# Redesigning an antibody against EpsC, substitution by substitution

The target is EpsC, a tyrosine-protein kinase transmembrane modulator from Gracilibacillus boraciitolerans. The site, approached here by an antibody Fv, spans several strands, their adjoining loops and nearby stretches of helix.

Target sequence: MKIKNTGFTDIFKNKYWIILFCLLVIPLSGWHFYQQSDTPLYKASSRIIVDADINTISKLMDMITADPLLKEVVKELQLPYSSKKLSQNITAQSVDHSGIIRISIIDTKADRAALIANTTVKIIRSDLGKELGIQSIRLLDEAKE

Starting antibody: VH: EVQLVQSGAEVKKPGASVKVSCKASGYTFTFYVIYWVRQAPGQGLEWIGEIIPIEGTTNFNEKFKSRATLTVDTSTSTAYLELSSLRSEDTAVYYCARMRGNPYWGQGTLVTVSS VL: DIQMTQSPSSLSASVGDRVTITCKASQNILSFLAWFQQKPGKAPKGLIRSASHLDSGVPSRFSGSGSGTDFTLTISSLQPEDFATYYCQQSDPPPFTFGQGTKVEIK

Co-folded model of the target and the binder:
Amino acid sequence: MKIKNTGFTDIFKNKYWIILFCLLVIPLSGWHFYQQSDTPLYKASSRIIVDADINTISKLMDMITADPLLKEVVKELQLPYSSKKLSQNITAQSVDHSGIIRISIIDTKADRAALIANTTVKIIRSDLGKELGIQSIRLLDEAKE
Amino acid sequence: EVQLVQSGAEVKKPGASVKVSCKASGYTFTFYVIYWVRQAPGQGLEWIGEIIPIEGTTNFNEKFKSRATLTVDTSTSTAYLELSSLRSEDTAVYYCARMRGNPYWGQGTLVTVSS
Amino acid sequence: DIQMTQSPSSLSASVGDRVTITCKASQNILSFLAWFQQKPGKAPKGLIRSASHLDSGVPSRFSGSGSGTDFTLTISSLQPEDFATYYCQQSDPPPFTFGQGTKVEIK
């Protein structure tokens, strides 16, 4: 009965190069991933004041973080990520029931975070004011880098 | 239930100042912007400015910016308009209004400026 | 400042008539327009906000339309209690400005 011992060394040589390549590539990829996780995050906030009752403010806050509006923001700014990713990095907070809403964006670029925050306000004004019967939506603070 | 009650009518000489009060009740005063609007006899409405009571921030019509002062006293839920250097064309009914959702207006304060 | 121009300045109409009042803004104000009714010796009363949304307690014979620069208030069947002056107001941006008013008189 013949055993193919010469085939085993050839198989190991071919797989040895593949294994060595994976041992080099996997740690380099992992180190690259750790470097990306150390990338600083920037926060930009804009404040608006909204002339609407409490129920309408609540609806507005839900819609600010909703997919239809965020898709429009992504499209207008040609962002390098989806509206789903944006939704994880945008918050809207009511300030003491006063009709003041803080819209905050987290992004890896400070100028882009500010641009997203300010564009979101622009789209809220153009798209949601009439839909919700809101008489006034205006800036208190523009987002800055 | 929401009420804005203004101070009584005033007669002033040119060059004087007037301070109109607006006492709010039936709601949480700091939650709502207060507008000030005036109406000269037989004429339309003119926006003077606004105050955001929770922050004390104000915005004015440029026409009044140098002469108008808006303040609030949150402990008494009262807003104030002070207008200085009065002229005869400042004769008007002065209104305060709460603007958020349905608007509510004070009863108006007649200020008469005559020599 | 945004100028608001109402037309007509006054009108006379009979009970049951359809009345139309127009308001033109000097620049695009999206839908940030309100309509107010004022009776003699009284403070203004809100009718419509955001161009077309009725305020609470306003009769359904009142309606508003328009966006951008051209806006319309319509009273579908005029009633005796509708004798008043009507104002449009833009509310975004400051300074908030009013139309000159339209006086509606009932024949």
């Amino acid at each position: 009965m013949k055993i193919k011992n010469t085939g085993f060394t050839d198989i190991f040589k071919n797989k040895y190069w593949i294994i060595l390549f994976c041992l080099l590539v996997i740690p380099l990829s992992g180190w690259h991933f750790y470097q990306q996780s150390d990338t600083p995050l920037y926060k930009a906030s804009s404040r608006i004041i909204v002339d609407a009752d409490i129920n309408t403010i609540s609806k507005l806050m839900d819609m600010i973080t909703a997919d239809p509006l965020l898709k429009e923001v992504v499209k207008e700014l040609q962002l390098p990520y989806s509206s789903k990713k944006l939704s994880q990095n945008i918050t809207a907070q009511s300030v003491d029931h006063s009709g003041i809403i803080r819209i905050s964006i987290i992004d890896t670029k400070a100028d882009r975070a500010a641009l997203i925050a300010n564009t979101t306000v622009k789209i809220i004004r153009s798209d949601l004011g009439k839909e919700l019967g809101i008489q006034s939506i205006r800036l208190l603070d523009e987002a800055k880098e | 239930e929401v009420q804005l009650v203004q101070s009584g009518a005033e007669v002033k000489k040119p060059g004087a100042s007037v301070k109109v009060s607006c006492k709010a009740s039936g709601y949480t005063f700091t939650f709502y912007v207060i507008y000030w609007v005036r109406q000269a006899p037989g004429q339309g409405l003119e926006w003077i400015g606004e105050i955001i009571p929770i922050e004390g921030t104000t915005n004015f019509n440029e026409k009044f910016k140098s002469r108008a002062t808006l303040t609030v006293d949150t402990s008494t839920s009262t807003a104030y308009l002070e207008l200085s250097s009065l002229r005869s064309e400042d004769t008007a009914v002065y209104y305060c209004a709460r603007m958020r959702g349905n608007p509510y207006w004070g009863q108006g304060t007649l200020v008469t400026v005559s020599s | 400042d945004i100028q608001m121009t109402q037309s007509p300045s006054s009108l006379s109409a009979s009970v049951g008539d359809r009345v139309t009042i127009t308001c033109k803004a000097s620049q695009n104000i999206l839908s940030f327009l309100a309509w107010f009714q004022q009776k003699p010796g009284k403070a203004p009363k809100g009718l419509i906000r955001s161009a077309s949304h009725l305020d609470s307690g306003v009769p359904s014979r009142f309606s508003g339309s328009g966006s951008g620069t051209d806006f319309t208030l319509t009273i579908s069947s005029l009633q005796p209690e509708d004798f008043a002056t009507y104002y449009c107001q833009q509310s975004d941006p400051p300074p908030f400005t009013f139309g000159q008013g339209t006086k509606v008189e009932i024949k």

All structures and binding outcomes here are predicted by computation, and none has been measured. Residues are numbered sequentially along each chain. Each round modifies the baseline, meaning the best design so far.

## Round 1: light-chain F32->S + S50->P + S91->P

Light-chain F32 rests against target R125 and Q135 through I137. S50 hydrogen-bonds to target G129, I134 and Q135, and S91 to Q135 and S136. Applied together, these substitutions yield a far looser predicted binder.

S32 bonds to the target's Q135 backbone, while the prolines only pack. Proline has neither a hydroxyl nor a backbone NH, so lost hydrogen bonds probably compound the loss of the aromatic ring.

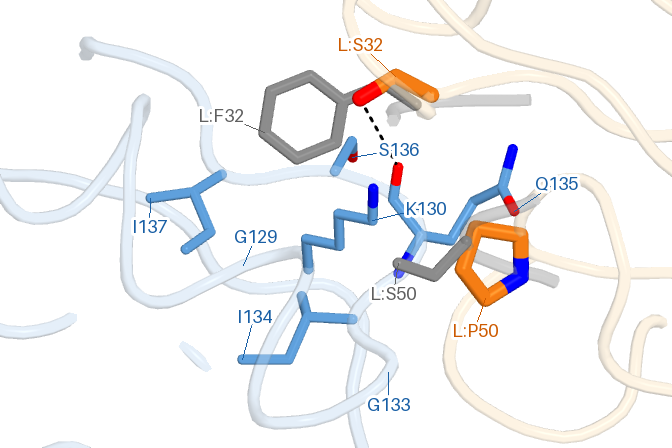
Light-chain S50->P + F32->S, with old side chains gray, new ones orange and target residues, including G129 and Q135, blue. In every panel, a dashed line is a polar contact in that particular model; the text follows the consensus of the predictions, so the two can differ.

## Round 2: heavy-chain I54->V + light-chain F32->N

Heavy-chain I54 touches target loop residues D96 and S98, while light-chain F32 spans helix and strand. With these substitutions, the modelled complex seems much more loosely bound.

No reliable binding arrangement emerges, so contacts cannot explain the result.

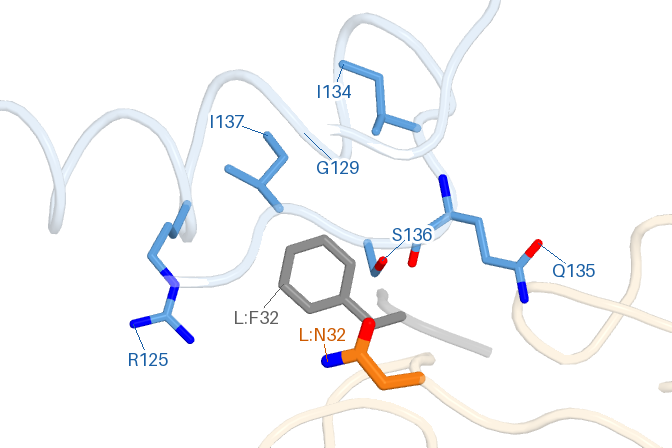
Light-chain F32->N beside target R125, S136 and I137.

## Round 3: heavy-chain I54->A + light-chain F32->L + S52->D

The same positions change, along with light-chain S52, which grazes target K130. For this combination, predicted binding gets far worse.

The antibody's placement is again uncertain. Leucine may be a poor stand-in for a flat ring, but its effect is not isolated.

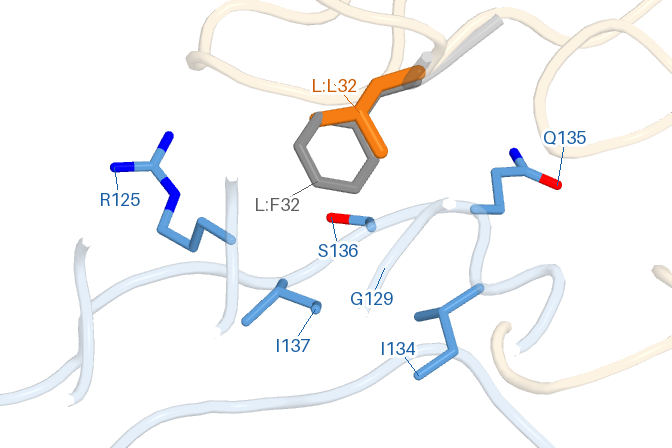
Light-chain F32->L near target R125, Q135 and I137.

## Round 4: light-chain L30->D + F32->Y

Both original side chains lean on target R125. Following these substitutions, the antibody is predicted to bind more weakly.

Y32 keeps much of the ring's packing and bonds to the target's R125 backbone, but no longer packs against I137. D30 only skims target R125 and S126, forming no salt bridge. Reduced nonpolar contact may outweigh the new bond.

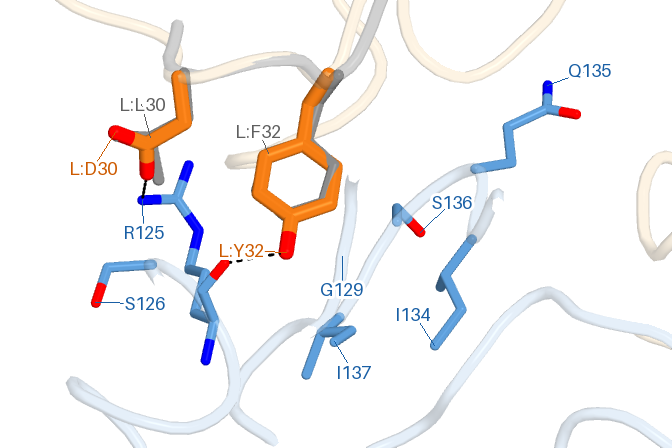
Light-chain F32->Y + L30->D with target R125, S126 and G129.

## Round 5: heavy-chain R100->K + light-chain F32->V

Heavy-chain R100 hydrogen-bonds to target D51, A52 and H97, and light-chain F32 covers the patch beside target R125. This pair of substitutions yields a much looser predicted binder.

The model gives no trustworthy pose. Lysine preserves the charge, whereas valine removes a ring that is also missing in every large drop so far.

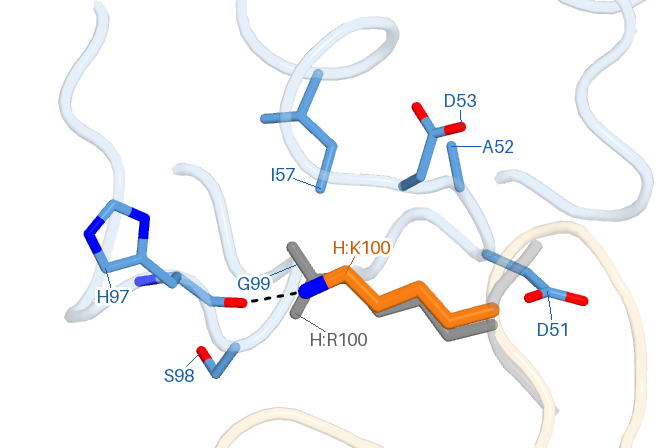
Heavy-chain R100->K beside target D51, A52 and H97.

## Round 6: heavy-chain I54->V + R100->A

Heavy-chain I54 sits against target D96 and S98, and R100 reaches the backbone of target A52 and H97. With both shortened, the modelled complex seems more tightly bound and becomes the baseline.

V54 keeps its contacts, and A100 still touches target D51 and A52. Heavy-chain Y35 gains a hydrogen bond to D51, while heavy-chain F31 and Y32 meet target I54 and D53. Some hydrogen bonds disappear, but less bulk may let neighboring residues settle closer.

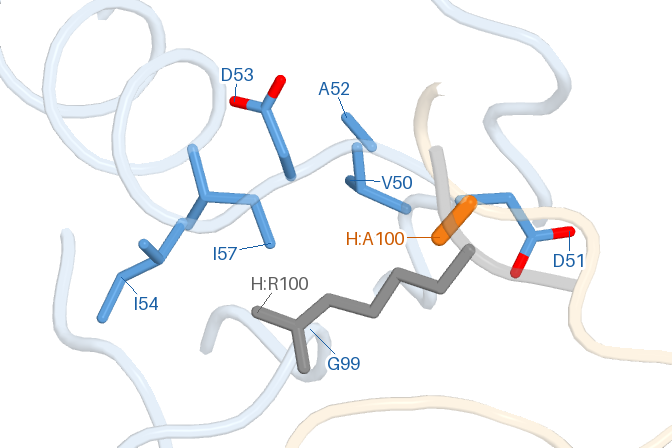
Heavy-chain R100->A near target D51, A52 and D53.

## Round 7: heavy-chain Y32->F + E50->S

Y32 lies against target D53, and E50 forms a salt bridge with target R138. When it comes to this pair, predicted binding stays about where it was, and the baseline stands.

F32 retains the D53 contact, while S50 scarcely reaches R138. The salt bridge appears dispensable here, perhaps because stripping water from its charges offsets their attraction.

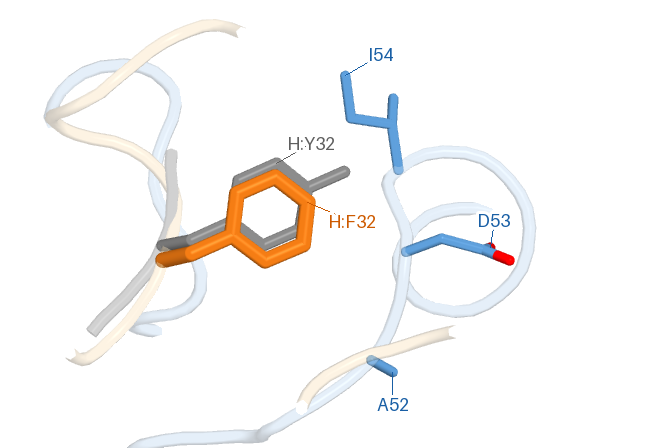
Heavy-chain Y32->F alongside target A52, D53 and I54.

## Round 8: light-chain F32->Q + S91->H

F32 contacts target R125, S136 and I137, and S91 bonds to target Q135 and S136. After these substitutions, the antibody is expected to bind far more weakly.

H91 preserves hydrogen bonding to the strand, but Q32 only brushes the target, and light-chain L30 loses R125. Lost ring packing is a likely cause, though histidine's bulk could contribute.

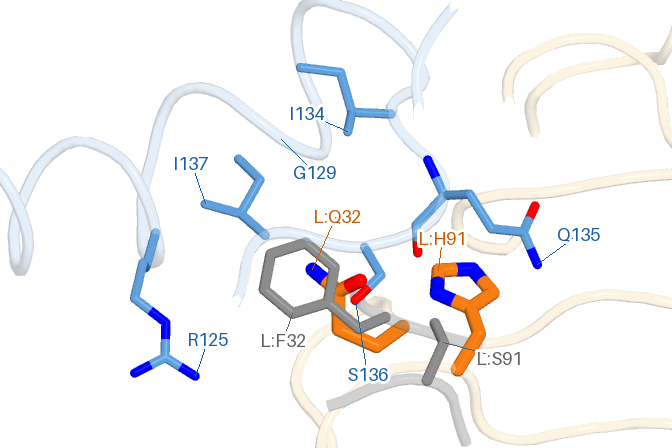
Light-chain F32->Q + S91->H with target R125, Q135 and S136.

## Round 9: heavy-chain F31->Q + P103->S + light-chain P94->L

Heavy-chain F31 touches target I54 and H97, P103 has no persistent contact, and light-chain P94 meets target R138. These substitutions yield a tighter predicted binder, which becomes the baseline.

Q31 lies against target S98 and forms a backbone-to-backbone hydrogen bond with G99, while heavy-chain V54 gains target I100. L94 keeps R138, and S103 remains unengaged. A better loop fit may explain the gain, but no substitution can take sole credit.

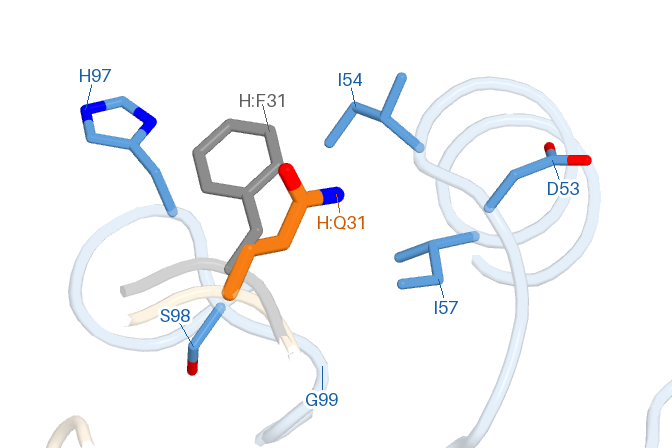
Heavy-chain F31->Q beside target H97, S98 and G99.

## Round 10: light-chain S31->A + S50->D + S91->N

S31 touches target K130, while S50 and S91 bond to the target backbone at G129 and Q135. With these replacements, the modelled complex seems far more loosely bound.

A31 hardly reaches K130, D50 bonds to the K130 backbone in place of G129, and N91 loses the Q135 bond. Small hydroxyls probably fit this stretch of backbone better than larger polar groups.

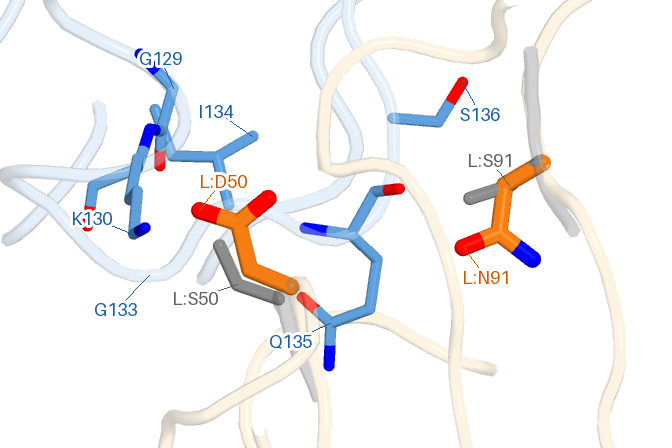
Light-chain S50->D + S91->N near target G129, K130 and Q135.

## Round 11: light-chain S52->M + F96->W

S52 sits at the edge of target K130, and F96 rests on target R138. For this pair, predicted binding stays roughly level, so neither is kept.

M52 gains packing against K130, but W96 makes no lasting contact and light-chain S91 loses its bond to target S136. The gains and losses may cancel.

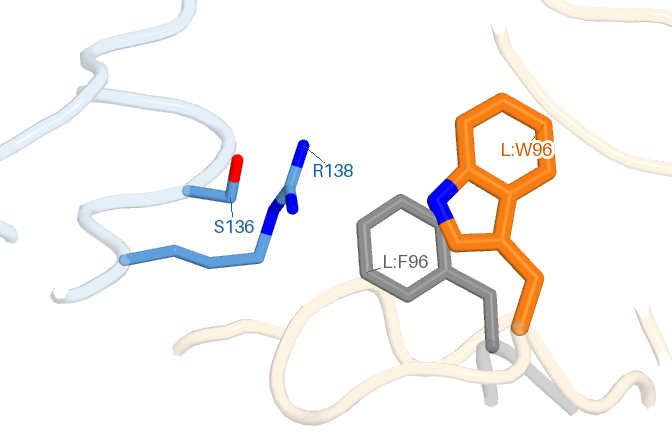
Light-chain F96->W beside target S136 and R138.

## Round 12: heavy-chain Y35->H + light-chain S50->D

Y35 hydrogen-bonds to target D51, and S50 to the target's G129 backbone. Following these substitutions, the antibody is predicted to bind much more weakly.

H35 only grazes target D51 and R138, while D50 touches G133 and I134 without a hydrogen bond. Histidine may be too short, and charged aspartate cannot donate to a backbone carbonyl as serine can.

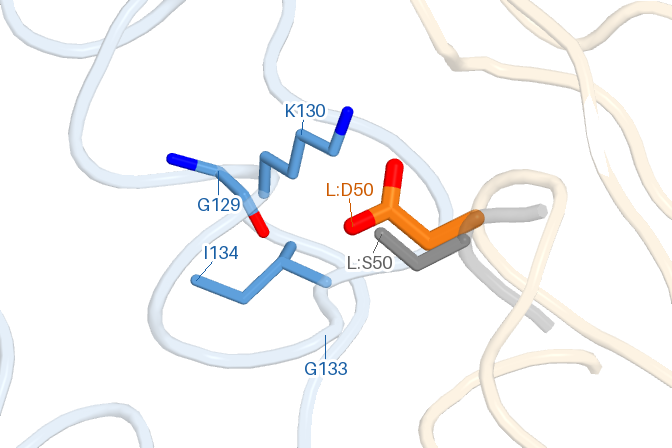
Light-chain S50->D with target G129, G133 and I134.

## Round 13: light-chain S50->Y + L94->G

S50 bonds to target G129 near the helix end, and L94 lies along target R138. Applied to the baseline, this pair yields a far looser predicted binder.

Y50 packs broadly and bonds to the target backbone at R125 and K130, but light-chain S31 loses K130 and G94 largely releases R138. Tyrosine may wedge the interface out of position, while glycine may loosen its loop.

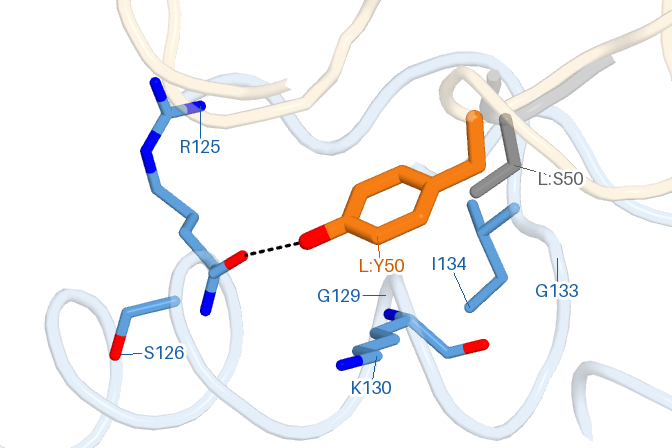
Light-chain S50->Y among target R125, G129 and K130.

## Round 14: heavy-chain M99->F + light-chain P93->S

M99 touches target Q135, and P93 has no stable target partner. With these substitutions, the modelled complex seems more tightly bound, and both are kept.

F99 retains Q135, and S93 skims target R138. Heavy-chain Y35 and S103 gain hydrogen bonds to R138 and Q135 respectively, and light-chain L30 reaches target S126. The benefit may therefore come indirectly, through better-placed neighbors.

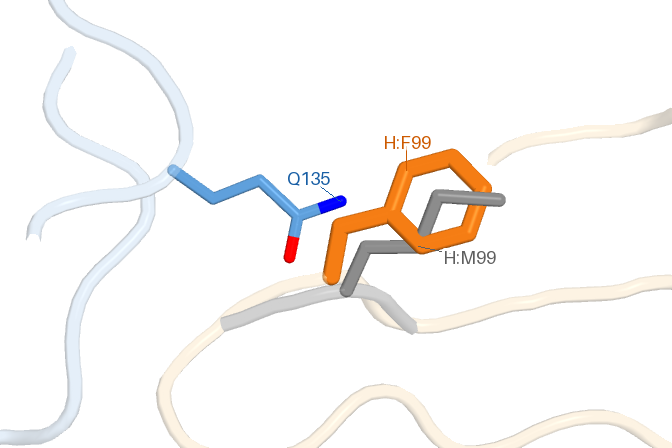
Heavy-chain M99->F beside target Q135.

## The resulting design

The best design comes from round 14 and carries heavy-chain F31->Q + I54->V + M99->F + R100->A + P103->S and light-chain P93->S + P94->L. It is predicted to bind far better than the start, with a confidently modelled interface.

Final sequence: VH: EVQLVQSGAEVKKPGASVKVSCKASGYTFTQYVIYWVRQAPGQGLEWIGEIIPVEGTTNFNEKFKSRATLTVDTSTSTAYLELSSLRSEDTAVYYCARFAGNSYWGQGTLVTVSS VL: DIQMTQSPSSLSASVGDRVTITCKASQNILSFLAWFQQKPGKAPKGLIRSASHLDSGVPSRFSGSGSGTDFTLTISSLQPEDFATYYCQQSDSLPFTFGQGTKVEIK

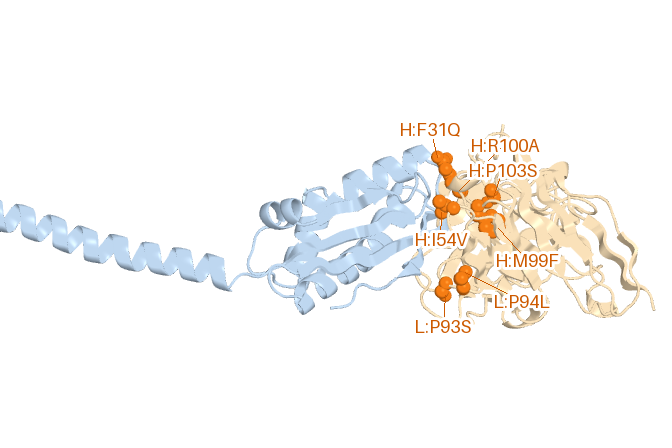
The final complex, with the target pale blue, the antibody pale orange and substituted side chains as orange spheres.

## What EpsC wants from a binder

On the light chain, the predictions favor phenylalanine at 32, packed between target R125 and the S136–I137 strand, with nonpolar L30 alongside. They also favor serines at 50 and 91 to hydrogen-bond with the target backbone. Every design replacing F32, S50 or S91 fares worse, although none of these changes is tested alone.

On the heavy chain, they favor Y35 reaching target D51 and R138, small A100 together with V54, and the combinations bringing polar Q31 to the target's G99 loop and aromatic F99 and hydroxyl-bearing S103 to Q135. Salt bridges from heavy-chain E55 to target R47 and light-chain D92 to target R125 remain in the final model, but their importance is untested.

Around target R138, the predictions tolerate the changes tried at heavy-chain E50 and light-chain F96. They argue against removing the ring at light-chain 32, or putting proline, negative charge or a bulky ring at light-chain 50.